A nanobody against a bacterial DUF1330 domain-containing protein

The surface this nanobody covered was mostly helical, with exposed nonpolar side chains beside asparagine and glutamine, and with strands and loops at its margins. It belonged to our target, a bacterial DUF1330 domain-containing protein. All the structures and binding outcomes here came from computation, and none was measured.

The target sequence was: MRYKSNNLNLKKMDNQEKSTESAQVTKPAYIMVQMKVNSLEELNQRYAQFAIPILMKHGGQMIAGTPAPNVKEGEWDGNWAAVLQFPSMEAAEGWYNSEEYQPYKNLRINELQSEAGRVVIIPGM

The starting nanobody was: QLQLVETGGGLVKPGGSLRLSCVVSGFTSSNALNAWVRQAPGKELEWVSSIGTYSGTTFYEDSVKGRFTISTDNAKNTLYLQMSSLKPEDTAVYYCARIDLDDGWRYYWGQGTQVTVSS

Backbone model:
């Protein structure tokens, strides 16, 4: 069964023309984020305003995000969790490793979170 | 309840200009990102441009740099996209989007306006 790559969070997107192609199926990719940010306001003002446009330029979008994660198992004292979706593993890797993102990645890691976060890329099924 | 409504689309000849507008109504955060995203027939969504409400910083997709200008009128809660030197490949449905940075980066979308660039 072919997994359909979803459109960027639009309510009604039917891409039937893509479903008839015989080419190799491109599966989405996800980035899972768990971190403890020092200040959500500072994260938004110094990071999100710049990083999100770069994310969107690479085809990514945040499909879930919360400053109040509901921890069900394990000990974790973080205060930010998110899931980003990309059209492919190549797009996700392209964003994370892009030259334009690096200053904001470094800002986030070095100044905006109190501990190293968990950022992983997962291939979609 | 936040709503986004796009206007200003239409049929225009290559080399022409259009200005798209997006009026935001309802409750909204003062800290947001505003964006234009387009979709050509049978294609995936393509981010076009964005501007931060707080920072005023703008970003453009490479193929529209120098031809498109994003701006806001915050007193009217309106986002604009001035498009010039239009090409047939700019033909698409144009959506405005708003990302509420103070509400978990929640996305809000308009219903889109058609732009057709054709001889």
């Amino acid at each position: 069964m072919r997994y359909k790559s979803n459109n960027l969070n639009l309510k009604k997107m039917d891409n039937q023309e893509k479903s008839t192609e015989s080419a190799q199926v491109t599966k989405p990719a996800y980035i899972m984020v768990q971190m403890k940010v020092n200040s959500l306001e500072e994260l938004n003002q110094r990071y999100a305003q710049f990083a999100i446009p770069i994310l969107m330029k690479h085809g990514g979008q945040m499909i879930a995000g919360t400053p109040a994660p509901n921890v069900k198992e394990g000990e974790w004292d973080g205060n930010w969790a998110a899931v980003l979706q990309f059209p492919s593993m190549e797009a996700a890797e392209g964003w994370y490793n892009s030259e334009e993102y690096q200053p904001y990645k470094n800002l986030r890691i070095n100044e905006l979170q109190s501990e190293a976060g968990r950022v992983v890329i997962i291939p979609g099924m | 309840q936040l709503q986004l409504v796009e206007t200003g689309g239409g049929l225009v000849k290559p080399g022409g200009s259009l200005r798209l507008s997006c009026v935001v109504s309802g409750f909204t955060s003062s800290n947001a990102l505003n964006a234009w995203v387009r979709q050509a027939p049978g294609k995936e969504l393509e981010w076009v441009s964005s501007i931060g409400t707080y920072s005023g910083t703008t970003f453009y997709e490479d193929s529209v740099k120098g031809r498109f200008t994003i701006s806001t009128d915050n007193a009217k809660n309106t986002l604009y996209l001035q498009m010039s030197s239009l090409k047939p490949e700019d033909t698409a449905v144009y959506y405005c989007a708003r990302i509420d940075l103070d509400d978990g980066w929640r996305y809000y979308w308009g219903q889109g306006t058609q732009v057709t660039v054709s001889s």

Residues are numbered sequentially along each chain, not by an antibody scheme. At the start, the binder's CDR1 and CDR2 loops lay against the helical stretch around target Gln49 and Pro53, while CDR3 reached across to target Met62 and Trp80. Each design made replacements in the binder and was compared with the working design, meaning the best one so far.

The first design had alanine in place of Gly104 and phenylalanine in place of Tyr107, both in CDR3. The glycine had only grazed target Met62, Gly65 and Trp80, while the tyrosine lay against target Met56, Gln61 and Met62. This was a far better predicted binder and became the working design. The pose shifted: Ala104 settled against target Gly65 and Trp80, Phe107 kept the tyrosine's partners, and binder Ala35 and Ile99 reached target Met56. A closer nonpolar fit probably helped, though neither replacement could be credited alone.

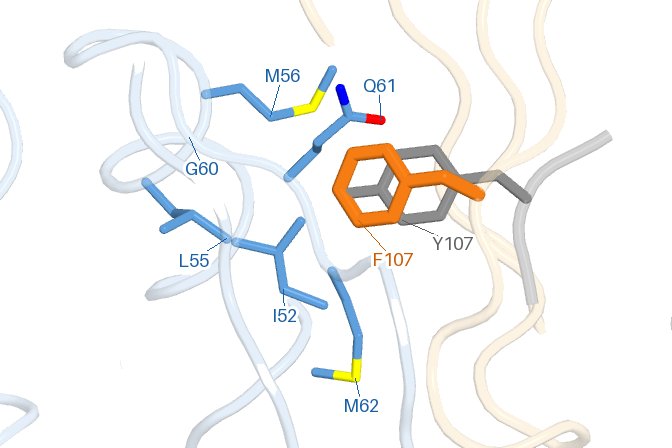
Phenylalanine (orange) in place of Tyr107 (gray), with target residues including Met56, Gln61 and Met62 in blue. Throughout, dashed lines are the polar contacts of just the one model drawn; the text goes by what most predictions agree on, which may be fewer bonds.

Next came valine in place of Leu33, a CDR1 residue resting on target Gln49, Ile52 and Pro53. The design was superior by the score, and valine was kept. It still met target Ile52 and Pro53, while binder Tyr54 gained packing and a backbone hydrogen bond with target Gln49. The shorter side chain may have let the neighbouring loop approach.

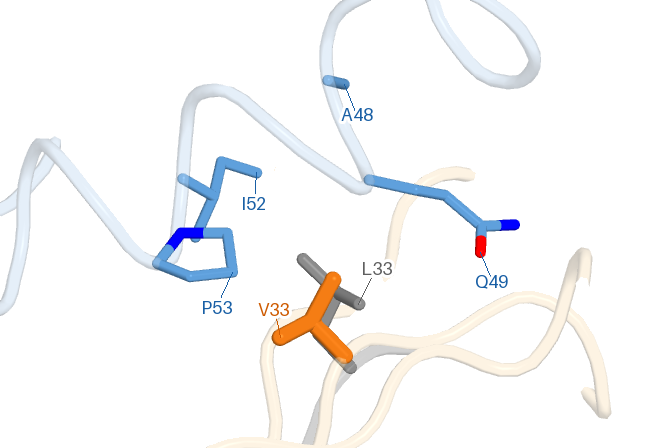
Valine in place of Leu33, beside target Gln49, Ile52 and Pro53.

In CDR2, isoleucine went in place of Tyr54, which touched target Gln45 as well as Gln49. The result was a poorer predicted binder, so tyrosine stayed. Isoleucine found no steady partner, and binder Val33 lost target Ile52. In this setting, the loop apparently could not bring it to the surface.

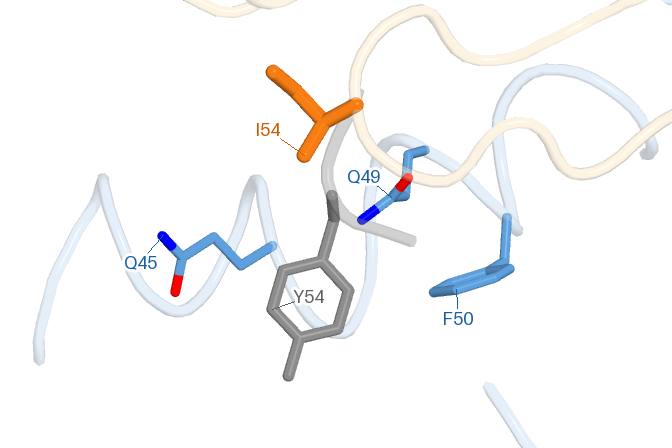
Isoleucine in place of Tyr54, with target Gln45, Gln49 and Phe50.

Methionine in place of Ala104 lengthened the side chain facing target Gly65 and Trp80. By the score it was inferior, and it was dropped. Methionine reached on to target Thr66 and Pro67, but binder Trp105 lost target Leu43. The extra bulk may have nudged that tryptophan out of position.

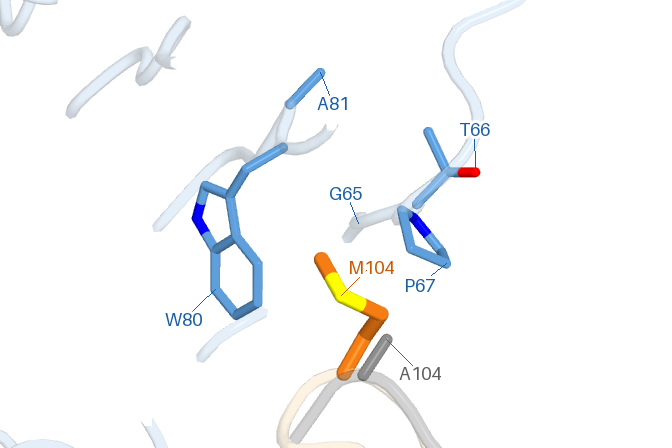
Methionine in place of Ala104, near target Gly65, Thr66, Pro67 and Trp80.

Another design combined leucine in place of Thr53 in CDR2 with tyrosine in place of Asp102 in CDR3. The old residues only brushed target Gln49 and Asn44, respectively. It was a far poorer predicted binder and was discarded. Both new side chains made only glancing contact, the pose moved, and binder Val33 and Tyr54 lost packing on target Ile52 and Gln49, respectively. Altered loop shapes could explain this, but the blame could not be divided.

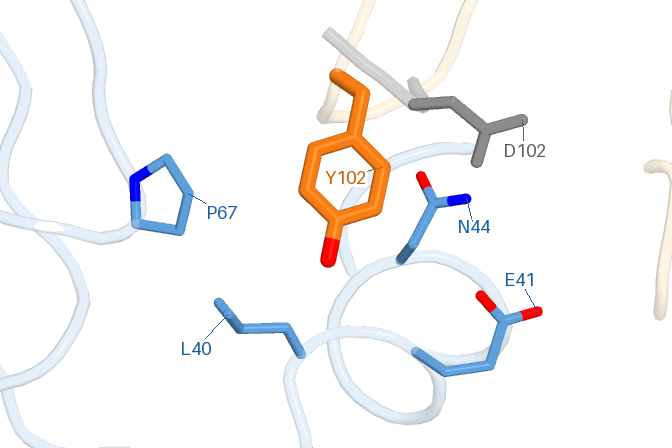
Tyrosine in place of Asp102, with target Leu40, Asn44 and Pro67.

Leucine was then tried in place of Phe107, whose ring spanned target Met56, Gln61 and Met62. This design was inferior by the score, and phenylalanine remained. Leucine held only Gln61, which suggested that a broad ring was needed to reach the nonpolar methionines.

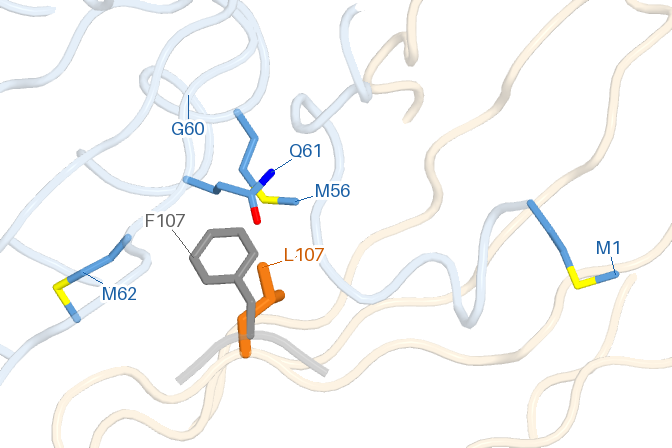
Leucine in place of Phe107, beside target Met56, Gln61 and Met62.

Back in CDR1, isoleucine went in place of Val33, which sat on target Ile52 and Pro53. Predicted binding was about the same, so valine stayed. Isoleucine touched target Gln49 and Ile52, apparently an even trade between similar branched side chains.

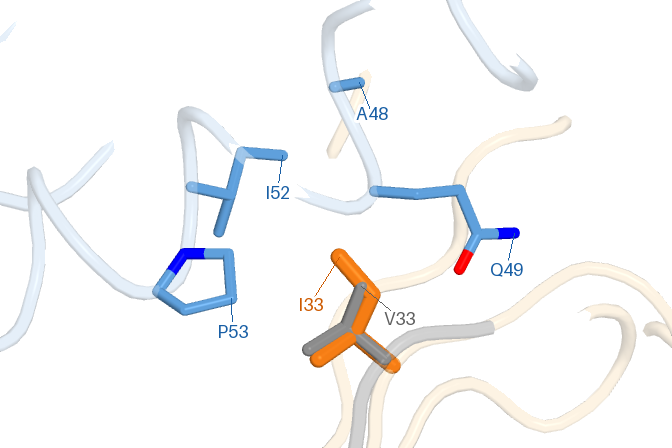
Isoleucine in place of Val33, near target Gln49, Ile52 and Pro53.

Methionine in place of Ser55 changed a CDR2 residue that just skimmed target Gln49 and Phe50. The design was roughly level by the score and was not adopted. Methionine hardly met Gln49 either, so its added length probably lay outside the interface.

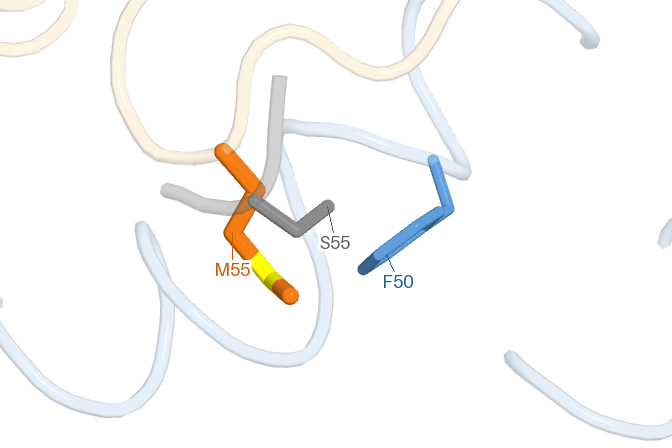
Methionine in place of Ser55, with target Phe50.

Then came arginine in place of Tyr54, the residue lying on target Gln45 and Gln49. That gave a poorer predicted binder, and the working design stood. Arginine only grazed the glutamines, and binder Val33 lost target Ile52. A flexible, charged side chain may have preferred water to this uncharged patch.

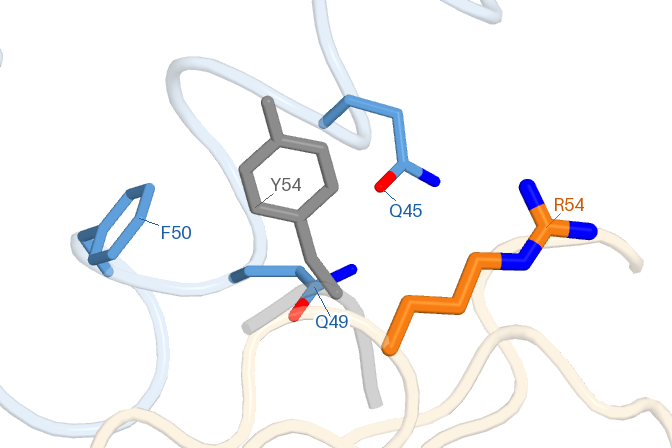
Arginine in place of Tyr54, with target Gln45, Gln49 and Phe50.

Aspartate in place of Thr53 put a charge where threonine had faintly touched target Gln49. It was about as good a predicted binder, and threonine was retained. Aspartate made no lasting contact, as might be expected at the interface's edge. Binder Tyr54 lost its backbone hydrogen bond to target Gln49, so that bond seemed to matter little.

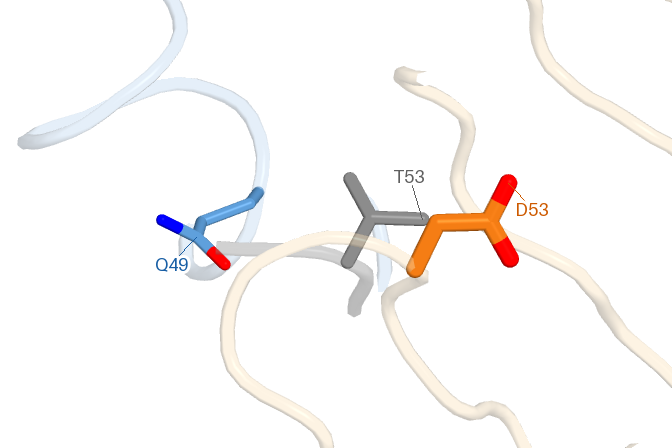
Aspartate in place of Thr53, with target Gln49.

Next door, serine went in place of Gly52, which also had little contact with target Gln49. This was a better predicted binder and became the working design. Serine packed against Gln49 and hydrogen-bonded to it, although binder Tyr54 lost its backbone bond there. A small hydroxyl group probably suited both the glutamine's amide and the available space.

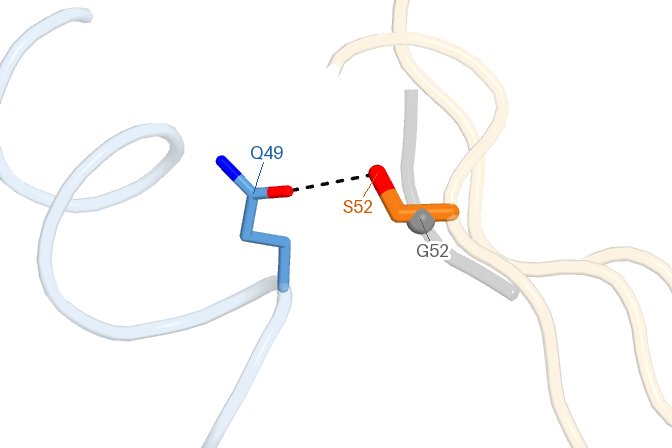
Serine in place of Gly52, beside target Gln49.

The following design carried isoleucine in place of Ser55 and, in CDR3, tryptophan in place of Leu101. Ser55 by now hydrogen-bonded to target Gln49, while Leu101 touched target Asn44 and Gln49 and made a backbone hydrogen bond to Asn44. The pair was far inferior by the score and was set aside. The nanobody could not be placed reliably, so there were no contacts to explain the result or separate the replacements.

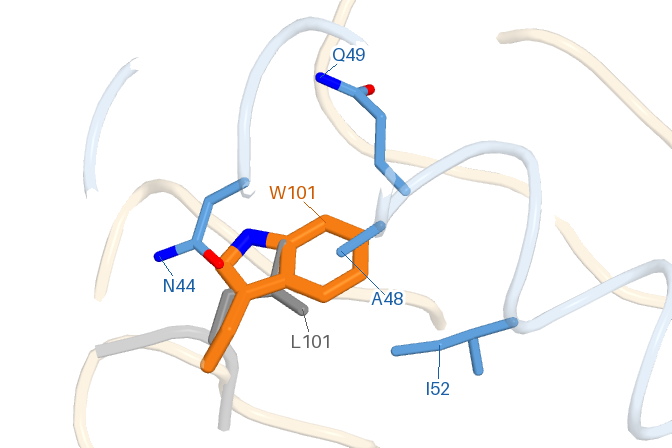
Tryptophan in place of Leu101, with target Asn44, Ala48, Gln49 and Ile52.

Phenylalanine in place of Val33 was paired with glutamine in place of Ser55. Valine now lay against target Gln49, Ile52 and Pro53, and the serine bonded to Gln49. A far poorer predicted binder resulted, and neither was kept. The ring missed target Ile52, glutamine had no stable contact, and binder Ser50 and Ser52 lost packing. Crowding, the missing hydrogen bond, or both could have been responsible.

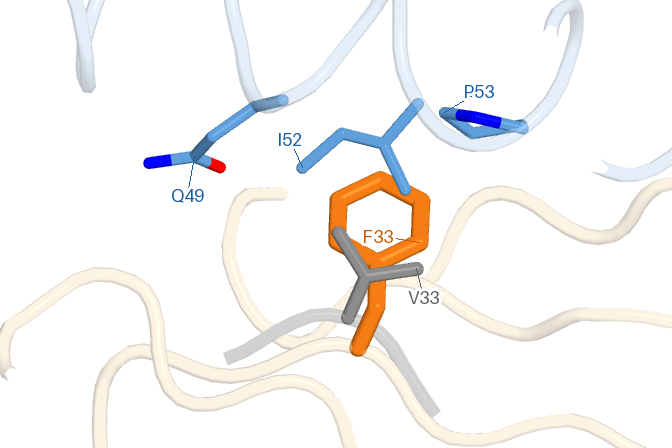
Phenylalanine in place of Val33, near target Gln49, Ile52 and Pro53.

In CDR3, valine went in place of Trp105, which contacted target Leu43, Tyr47, Ala48, Ile52, Met62 and Trp80 and hydrogen-bonded to target Asn44. By the score this was far inferior, and tryptophan stayed. No trustworthy pose emerged. Valine presumably could not fill the space between helix and strands, and its side chain cannot donate a hydrogen bond.

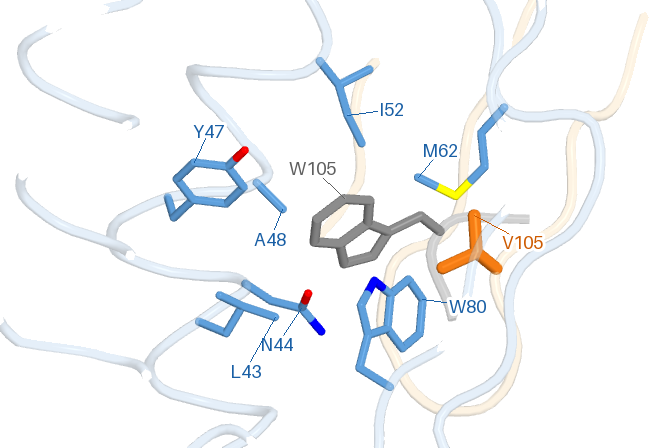
Valine in place of Trp105, with target Leu43, Asn44, Tyr47, Ile52, Met62 and Trp80.

Tyrosine in place of Val33 came together with methionine in place of Ser52. Valine had covered target Gln49, Ile52 and Pro53, and serine had bonded to Gln49. This design was a far poorer predicted binder and went no further. The new residues kept the old packing partners, but the pose shifted, and binder positions 52 and 55 lost their hydrogen bonds to target Gln49. Bulk at either replaced position may have disrupted that polar arrangement.

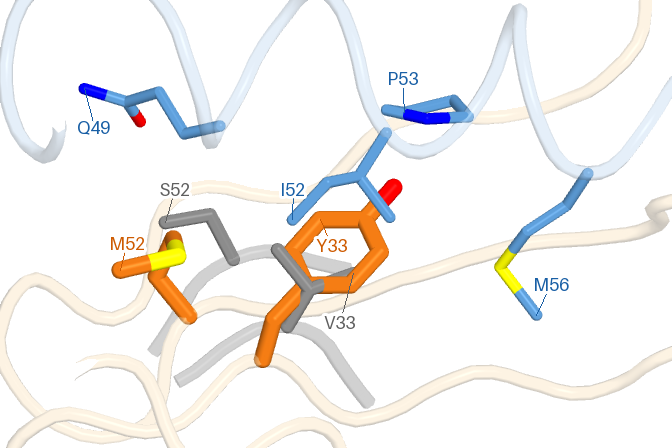
Tyrosine in place of Val33 and methionine in place of Ser52, with target Gln49, Ile52, Pro53 and Met56.

Asparagine in place of Ser50 enlarged a CDR2 residue resting on target Pro53. It proved inferior by the score, so serine remained. Asparagine still met the proline, but binder Phe59 came off target Phe50. The larger amide perhaps disturbed this nearby aromatic contact.

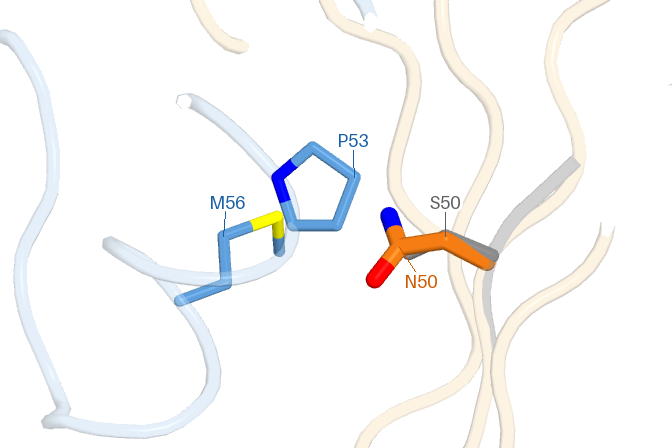
Asparagine in place of Ser50, near target Pro53 and Met56.

Isoleucine in place of Tyr54 was tried again, now with binder Ser52 present and the tyrosine touching only target Gln45. It gave a better predicted binder and was carried forward. Isoleucine lay against target Gln45 and Gln49, and binder framework residues Tyr95 and Trp109 gained contact with target Lys4. Only Ser52 distinguished this from the earlier, poorer isoleucine design, so the serine may have positioned the loop or Gln49 to suit the shorter side chain.

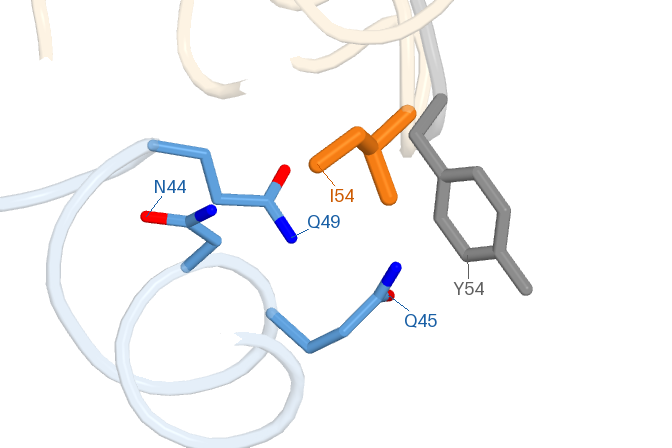
Isoleucine in place of Tyr54, with target Asn44, Gln45 and Gln49.

Phenylalanine in place of Ala35 put a ring where a CDR1 methyl group met target Met56. The design was far inferior by the score, and alanine was kept. The ring still touched Met56, but binder Val33, Ile99 and Ala104 lost target Ile52, Met56 and Gly65, respectively. It probably wedged the surfaces apart.

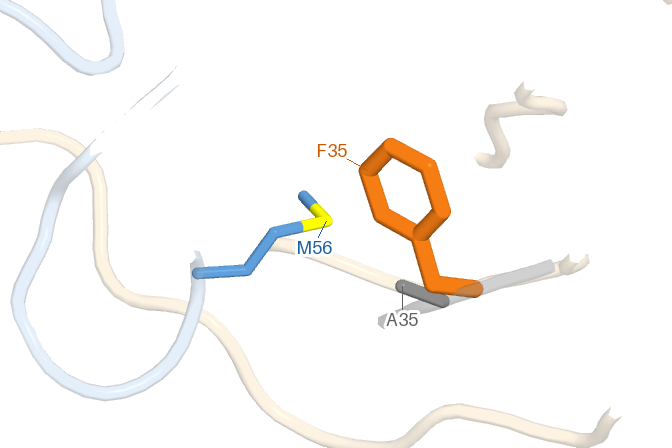
Phenylalanine in place of Ala35, beside target Met56.

The best design overall carried Val33, Ser52, Ile54, Ala104 and Phe107 as its replacements. It was a far better predicted binder than the start, with a confidently modelled interface.

Its sequence was: QLQLVETGGGLVKPGGSLRLSCVVSGFTSSNAVNAWVRQAPGKELEWVSSISTISGTTFYEDSVKGRFTISTDNAKNTLYLQMSSLKPEDTAVYYCARIDLDDAWRFYWGQGTQVTVSS

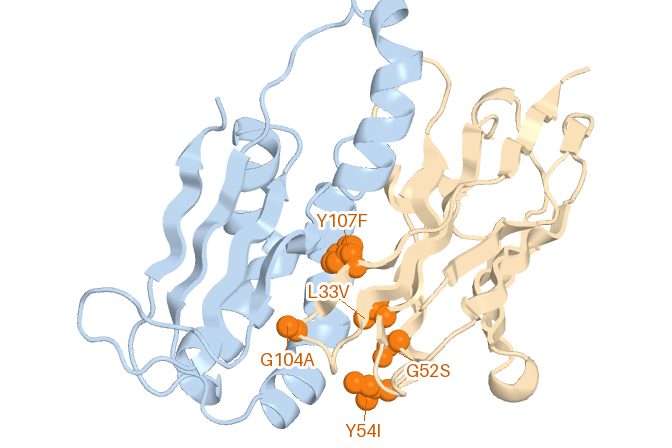
The final complex, with the target pale blue, the binder pale orange, and side chains that differ from the start as orange spheres.

So what did this target want? In the binder's CDR3, the predictions favored tryptophan at 105 between the target's helix and strands, phenylalanine at 107 across target Met56 and Met62, and a small alanine at 104 against target Gly65 and Trp80. Along the helical face, they favored compact binder residues: valine or isoleucine at 33, alanine at 35 and serine at 50. Around target Gln49, they favored hydrogen-bonding serines at binder positions 52 and 55, with isoleucine at 54 preferred to tyrosine only once Ser52 was present.

The predictions argued against shrinking the binder's aromatics at 105 and 107, adding bulk at 35, 50 or 104, and placing arginine at 54. Rings at 33 also fared badly, though they were tried only alongside other replacements. Overall, the modelled interface favored large rings anchoring CDR3, with small side chains where the binder lay close to the helix.